# Mutating an antibody Fv against GP46

The target was GP46 from Shewanella: MSQIQAATIERDEGYWTHPDLPEWDEGTPRAECEAWAADNGGEFVAIWFENDAPENLIERFYDDSDSDISDWSPVCEKAGSFLLSIHDTEDGPVALFFAPKDKDTDA

The starting heavy (HC) and light (LC) chains, each numbered sequentially, were: VH: QVQLQESGPGLVKPSETLSLTCTVSGFSSTGLSWHWVRQAPGKGLEWLGVITKRRRTYYNTPFTSRLTISVDTSKNQFSLKLSSVTAADTAVYYCARGRGQTIDHWGQGTLVTVSS VL: EIVLTQSPDFQSVTPKEKVTITCRASQSVEDTLHWYQQKPDQSPKLLIKHATQSLSGIPSRFSGSGSGTDFTLTINSLEAEDAATYYCQQNFDTPYTFGQGTKLEIK

Predicted structure:
Amino acid sequence: MSQIQAATIERDEGYWTHPDLPEWDEGTPRAECEAWAADNGGEFVAIWFENDAPENLIERFYDDSDSDISDWSPVCEKAGSFLLSIHDTEDGPVALFFAPKDKDTDA
Amino acid sequence: QVQLQESGPGLVKPSETLSLTCTVSGFSSTGLSWHWVRQAPGKGLEWLGVITKRRRTYYNTPFTSRLTISVDTSKNQFSLKLSSVTAADTAVYYCARGRGQTIDHWGQGTLVTVSS
Amino acid sequence: EIVLTQSPDFQSVTPKEKVTITCRASQSVEDTLHWYQQKPDQSPKLLIKHATQSLSGIPSRFSGSGSGTDFTLTINSLEAEDAATYYCQQNFDTPYTFGQGTKLEIK
């Protein structure tokens, strides 16, 4: 079974999910998600919309009830990282990245 | 600009139900949750509970049997009911807006006194 | 339940000095730790979100640091209007909790 790889991103109103992600829901334990990342040789990095997006986009989303977040361009700075999803949650939109562990990470 | 205003009786008799309403300007159906927090005179802040954007409720453990939080979107209001009150429930009650993982706006607070 | 312990409980401070308030969580809350200011007879006001993030309309003398279990609020040049009670609050896991508060008074 091959490790997860980056996929072509085709956002719909700014939302997207990697085709090879397991079908997780809000009932899925966090430890199961983290174990999956470890089995793929890496970890999750979460970037939250309300912490990262431009303030005017945050206001449009919450105050104007405009769910289109296409103008949000989250970036993970870790080497070799790639997007896994941008999806809404009870806590607001979140961008999840996969960050691989390099074989020599102490440099 | 979001504004929250608590309303309800300032005096409640022991064993009765404390009932408060929060009126919200700028109410949104997207990404927002609604909290109640209280503060006994001279004491710290105590989180009571939340109703989430998907209308799930979570209550602080001492209140799970006595507390009900509800939303009326047609009136831009959410409400608190606390049953079987005692003098220990005397406090300033705040309603507050949750945005994502943050409580970002608070009402002015209303003092509720539980006394015979 | 996640317990937040603040230090100190009370501090009498001189204007223009640096003030440091700490908050320790009984278990990791990652960066989902917020700071509130409550002036006498007023409602709480959000100062710092997600441990470190500044907010529009909050003076730049307020800053936050930390992650996981150990957090700090810093006031870099105290002003007289900063006399208040300060609370940390976690929104990581229900029940959400506040620290016991730190009261600052002006000498």

All structures and outcomes below were computed, and none was measured experimentally.

## Trial 1: HC Ser28Trp/Arg54Lys

In the starting design, the first reference, HC Ser28 hydrogen-bonded to target Ser65, while HC Arg54 formed a salt bridge with target Glu26 and contacted Thr89 and Glu90. With both mutations installed, the binder was predicted to be inferior. Tryptophan only grazed target Asp63; lysine kept the bridge but lost Thr89 and a backbone hydrogen bond to Glu90. Either mutation could have been responsible.

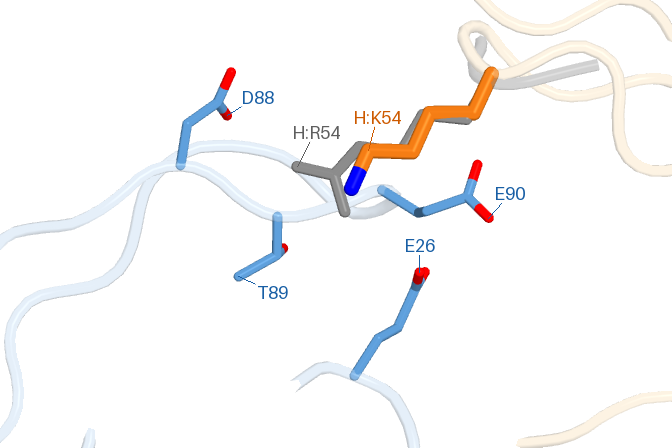
HC Arg54Lys (old side chain gray, new orange) with target Glu26, Asp88, Thr89 and Glu90 (blue). Throughout, dashed lines are the polar contacts of just the one model drawn; the discussion ignores those that don't recur across predictions.

## Trial 2: HC Gln101Ile/LC Gln53Glu

HC Gln101 rested against target Asp91, and LC Gln53 against target Asn51. Introducing these mutations decreased predicted affinity. No reliable pose emerged, but neither a nonpolar group beside aspartate nor added negative charge seemed suited to this acidic surface.

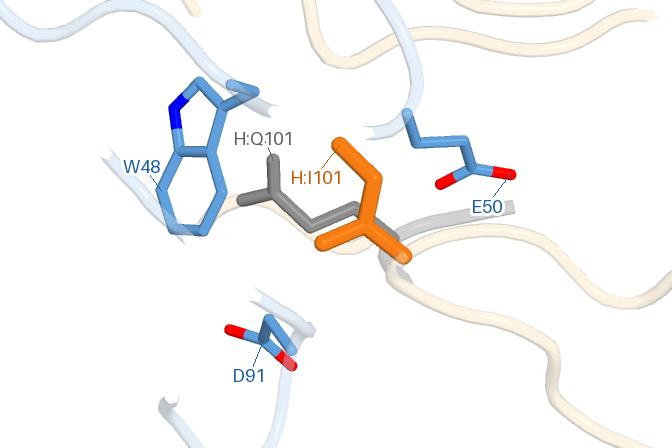
HC Gln101Ile with target Trp48, Glu50 and Asp91.

## Trial 3: HC Leu32Val/Thr52Asp

HC Leu32 lay against target Tyr62, and HC Thr52 hydrogen-bonded to target Glu90. Against the reference, the variant's computed binding was worse, and its placement was uncertain. Valine may have fallen short of the ring, or aspartate may have repelled the glutamate.

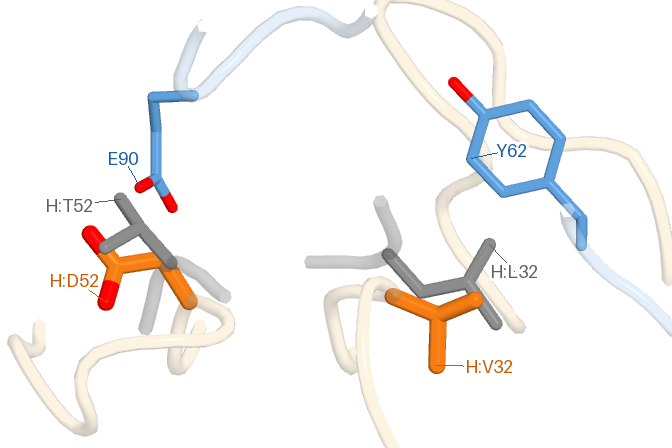
HC Leu32Val/Thr52Asp with target Tyr62 and Glu90.

## Trial 4: HC Thr52Ile/Arg99Ile

HC Thr52 hydrogen-bonded to target Glu90, and HC Arg99 leaned on target Ile58 and Tyr62. The paired isoleucines tended to leave predicted binding alone and were not kept. They still touched Glu90 and Tyr62, respectively. New hydrogen bonds to those residues, from HC Tyr58 and the HC Gly100 backbone, perhaps offset HC Arg54 losing its salt bridge.

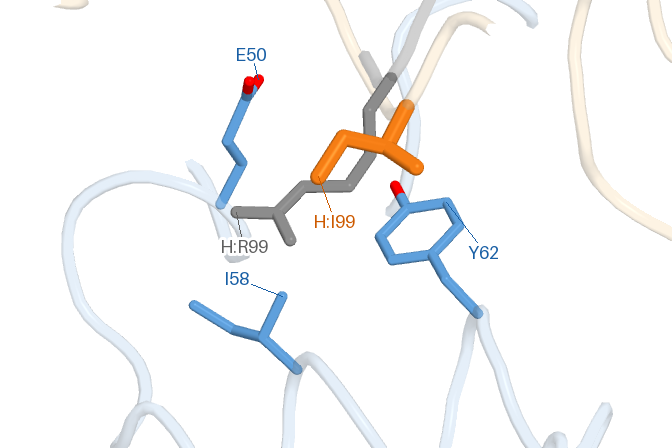
HC Arg99Ile with target Glu50, Ile58 and Tyr62.

## Trial 5: HC Gly100Tyr/LC Ser56Arg

HC Gly100 brushed target Glu50, Tyr62 and Asp91; LC Ser56 had no lasting contact. With these mutations, the modelled binder proved far inferior and could not be placed reliably. The glycine site probably lacked room for a ring.

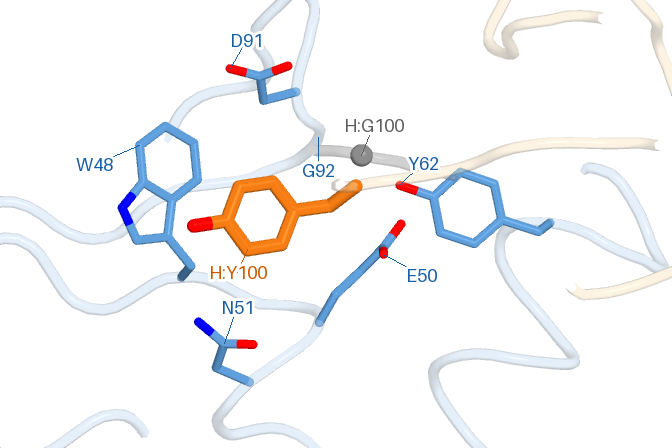
HC Gly100Tyr with target Glu50, Tyr62, Asp91 and their neighbors.

## Trial 6: HC Thr30Ser/Lys53Met

HC Thr30 touched target Phe61 and Ser65. HC Lys53 paired with target Asp88, hydrogen-bonded to the Thr89 backbone and touched Glu90. The mutations lowered predicted affinity and left the pose uncertain. Methionine's inability to make lysine's polar bonds was a plausible cause.

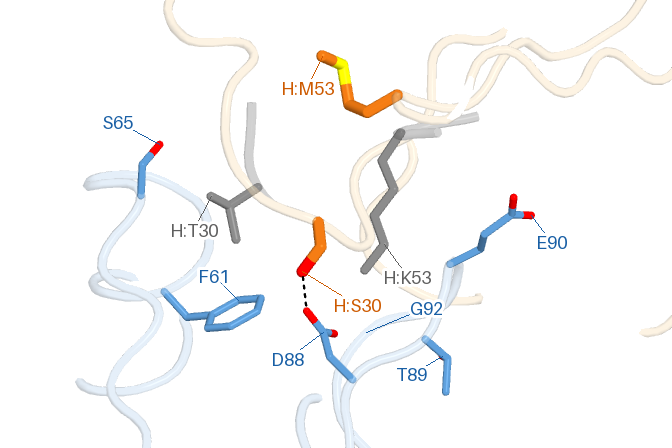
HC Thr30Ser/Lys53Met with target Phe61, Ser65, Asp88, Thr89 and Glu90.

## Trial 7: HC Gly100Glu/LC Glu30Asp

HC Gly100 sat near target Glu50, Tyr62 and Asp91, whereas LC Glu30 had no consistent target partner. Predicted binding was far worse than the reference's, with no dependable pose. A carboxylate between two acids probably brought both crowding and repulsion.

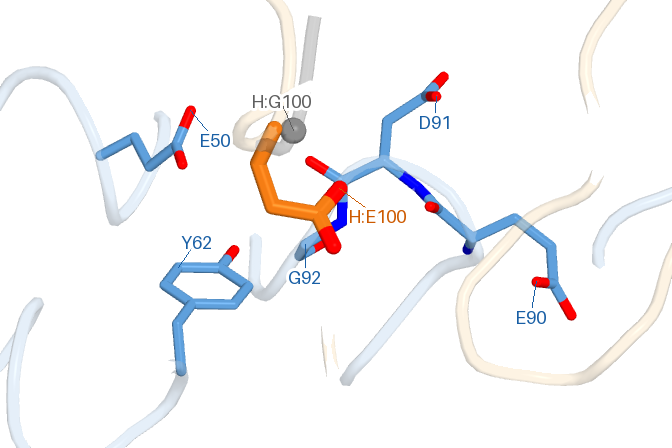
HC Gly100Glu with target Glu50, Tyr62, Glu90 and Asp91.

## Trial 8: HC Thr30Ser/Gly31His

HC Thr30 contacted target Phe61 and Ser65, while HC Gly31 scarcely reached Phe61 and Tyr62. This pair improved modelled binding, and the variant became the reference. Histidine settled against both aromatic residues and hydrogen-bonded to target Ser67, while serine only grazed Ser65. The added packing probably helped, although neither mutation was tested alone.

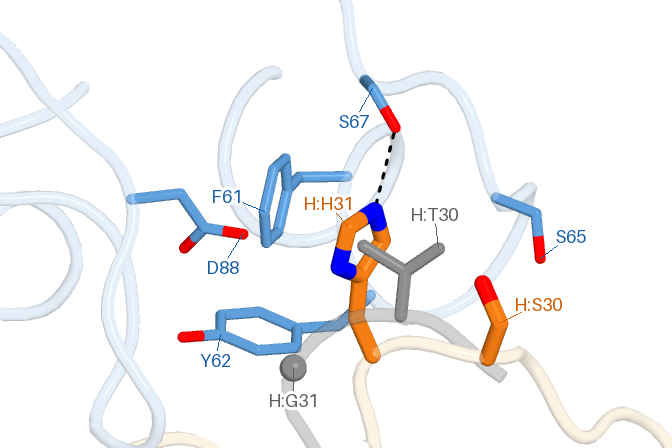
HC Thr30Ser/Gly31His with target Phe61, Tyr62, Ser65 and Ser67.

## Trial 9: HC Leu32Thr/Arg54Phe

HC Leu32 touched target Tyr62, and HC Arg54 engaged target Glu26, Thr89 and Glu90. With both replaced, the binder was expected to be far inferior. Its pose was unresolved, but reduced hydrophobic packing and a missing positive charge were likely costs.

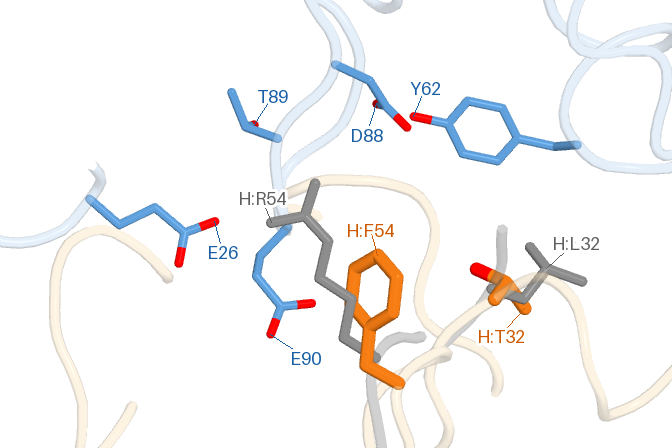
HC Leu32Thr/Arg54Phe, superimposed on the reference pose, with target Glu26, Tyr62, Thr89 and Glu90.

## Trial 10: HC Phe27Ser/Arg99Lys

HC Phe27 lay against target Asp63; HC Arg99 now bridged to target Glu55 and touched Tyr62. The mutations left predicted affinity essentially unchanged and were not kept. Serine made only glancing contact, and lysine retained Tyr62 without the bridge, suggesting that the lost interactions mattered little here.

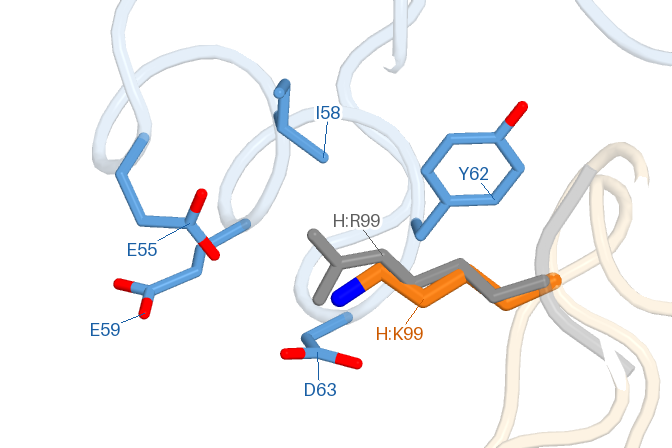
HC Arg99Lys with target Glu55, Ile58, Glu59 and Tyr62.

## Trial 11: HC Ser30Lys/Gln101Arg

HC Ser30 skimmed target Ser65. HC Gln101 contacted target Trp48 and Asp91, and its backbone hydrogen-bonded to Glu50. The variant surpassed the reference in computed binding and replaced it. Arginine kept glutamine's contacts and added packing and a salt bridge to Glu50, while HC Ser29 and the HC Lys30 backbone hydrogen-bonded to Ser65. Both new positive charges plausibly suited the acidic target.

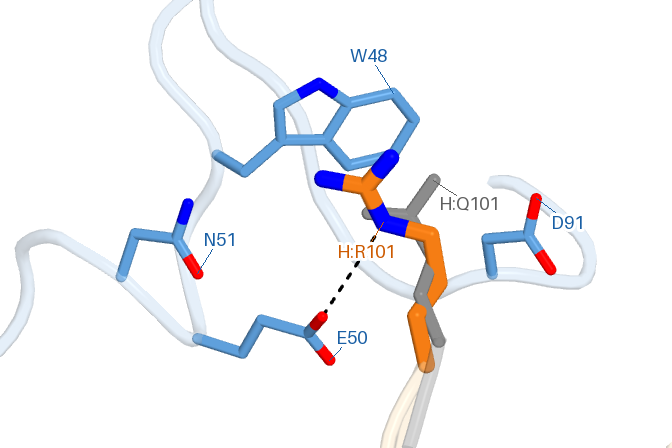
HC Gln101Arg with target Trp48, Glu50, Asn51 and Asp91.

## Trial 12: HC Arg56Phe/Arg99Asn

HC Arg56 paired with target Glu26 and Glu90; HC Arg99 paired with target Glu55 and touched Glu59 and Tyr62. Replacing both worsened predicted binding. Their salt bridges vanished, leaving phenylalanine brushing Glu90 and asparagine against Tyr62. Since HC position 99 had tolerated other residues, losing Arg56 may have mattered more.

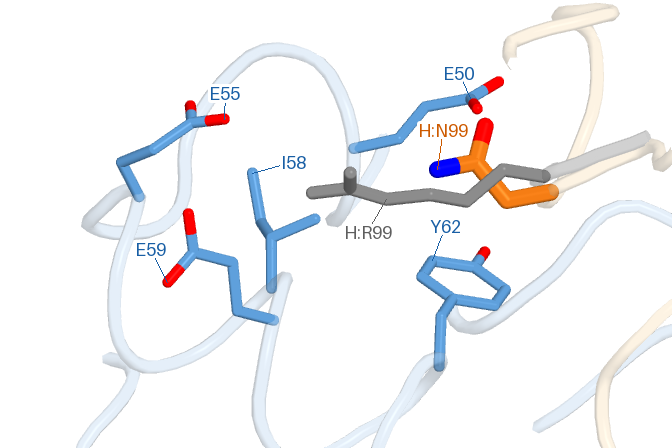
HC Arg99Asn with target Glu55, Glu59 and Tyr62.

## Trial 13: HC Arg99Leu/Gly100Arg

HC Arg99 engaged target Glu55, Glu59 and Tyr62, while HC Gly100 lightly touched Glu50, Tyr62 and Asp91. With these mutations, the modelled binder proved far inferior. The new arginine bridged to target Glu50, but the pose shifted: HC Leu99 scarcely reached Tyr62, and HC Leu32 lost it. Even a complementary charge seemed unable to compensate for bulk at position 100.

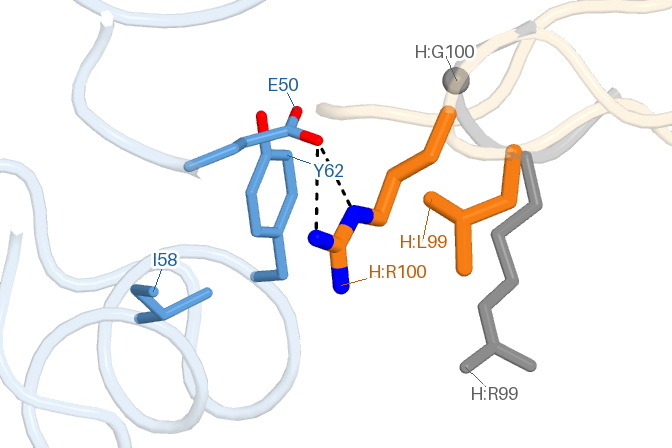
HC Arg99Leu/Gly100Arg with target Glu50, Ile58 and Tyr62, the reference superimposed on the new pose.

## Trial 14: HC Lys30Glu/Lys53Gln

The HC Lys30 backbone hydrogen-bonded to target Ser65, and HC Lys53 engaged target Asp88, Thr89 and Glu90. The mutations decreased predicted affinity. Glutamate lost the Ser65 bond, and glutamine kept Thr89 and Glu90 but lost the Asp88 bridge. Reduced charge complementarity probably outweighed contacts gained elsewhere.

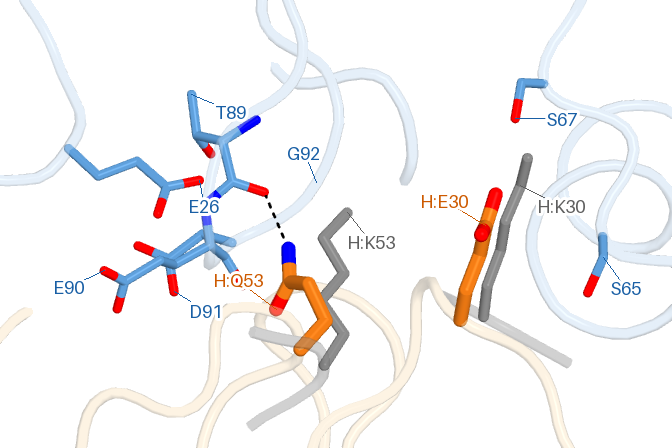
HC Lys30Glu/Lys53Gln with target Ser65, Ser67, Thr89 and Glu90.

## Trial 15: HC Thr102Leu/LC Thr32Val

HC Thr102 by now only grazed target Glu50, and LC Thr32 made no persistent contact. Predicted binding was better than the reference's, and both mutations were kept. Leucine pressed against Glu50, which gained salt bridges from HC Arg99 and LC Lys49 but lost its hydrogen bond to the HC Arg101 backbone. Leucine may have helped organize this patch; valine found no target partner, so contacts could not explain any contribution from it.

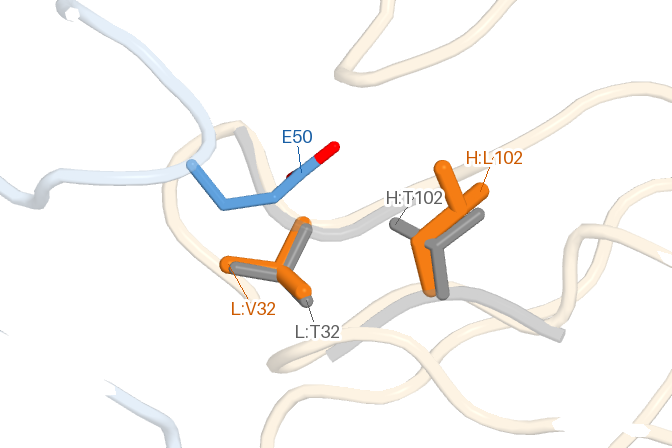
HC Thr102Leu/LC Thr32Val with target Glu50.

## Trial 16: HC Arg54Lys/Arg99Ser

HC Arg54 held target Glu26, Thr89 and Glu90; HC Arg99 bridged to target Glu50 and Glu55 and touched Ile58 and Tyr62. This pair greatly worsened modelled binding. The binder shifted, with lysine hydrogen-bonding to the backbone of target Trp24 and serine to that of Thr89. Disturbing two separate anchors at once probably undermined the original pose.

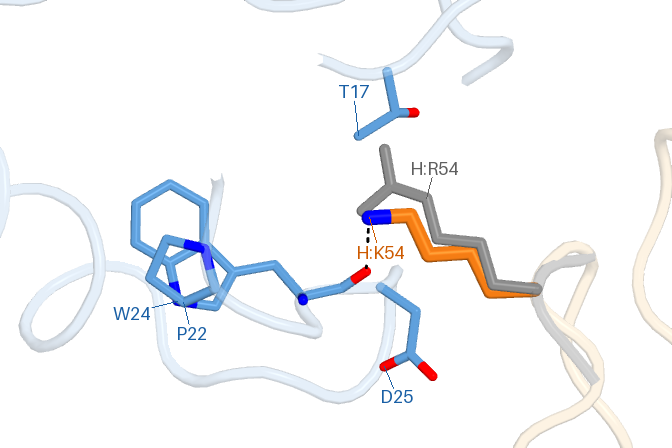
HC Arg54Lys with target Thr17, Pro22, Trp24 and Asp25, the reference superimposed on the new pose.

## The resulting design

The best design came from trial 15 and carried HC Thr30Lys/Gly31His/Gln101Arg/Thr102Leu and LC Thr32Val. It was predicted to bind far better than the start, through a confidently modelled interface.

Its sequences were: VH: QVQLQESGPGLVKPSETLSLTCTVSGFSSKHLSWHWVRQAPGKGLEWLGVITKRRRTYYNTPFTSRLTISVDTSKNQFSLKLSSVTAADTAVYYCARGRGRLIDHWGQGTLVTVSS VL: EIVLTQSPDFQSVTPKEKVTITCRASQSVEDVLHWYQQKPDQSPKLLIKHATQSLSGIPSRFSGSGSGTDFTLTINSLEAEDAATYYCQQNFDTPYTFGQGTKLEIK

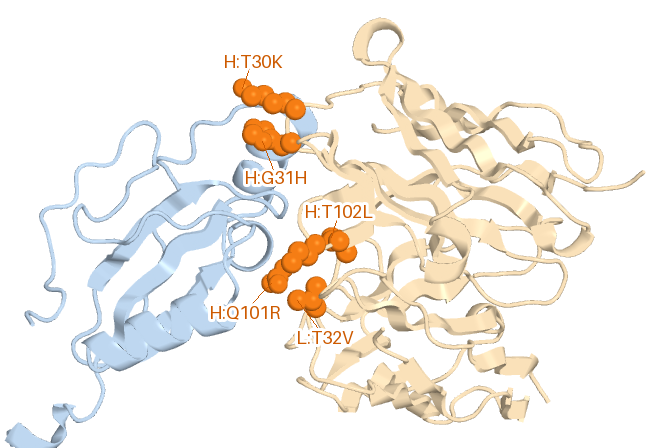
The final complex, with the target pale blue, the binder pale orange and the mutated side chains as orange spheres.

The predictions favored long, positive side chains facing the target's acids: HC Lys53 at Asp88, HC Arg54 at Glu26, HC Arg56 at Glu90, HC Arg97 at Asp63, and HC Arg99 and LC Lys49 at Glu50 and Glu55. They also favored side chains large enough to pack, with HC His31 and Leu32 on the target's Phe61–Tyr62 patch, HC Arg101 on target Trp48 and Asp91, and HC Leu102 on target Glu50. Hydrogen bonds completed the interface, including those from HC Thr52 to target Glu90 and from LC Asp31 and Gln53 to target Asn51.

Because mutations always came in pairs, individual preferences remained inferences. With that caveat, the predictions argued against adding acidic residues, shortening HC Leu32, or replacing HC Lys53, Arg54 or Arg56, even with lysine at position 54. Above all, they favored keeping glycine at HC position 100, where aromatic, acidic and basic replacements each accompanied a large predicted loss.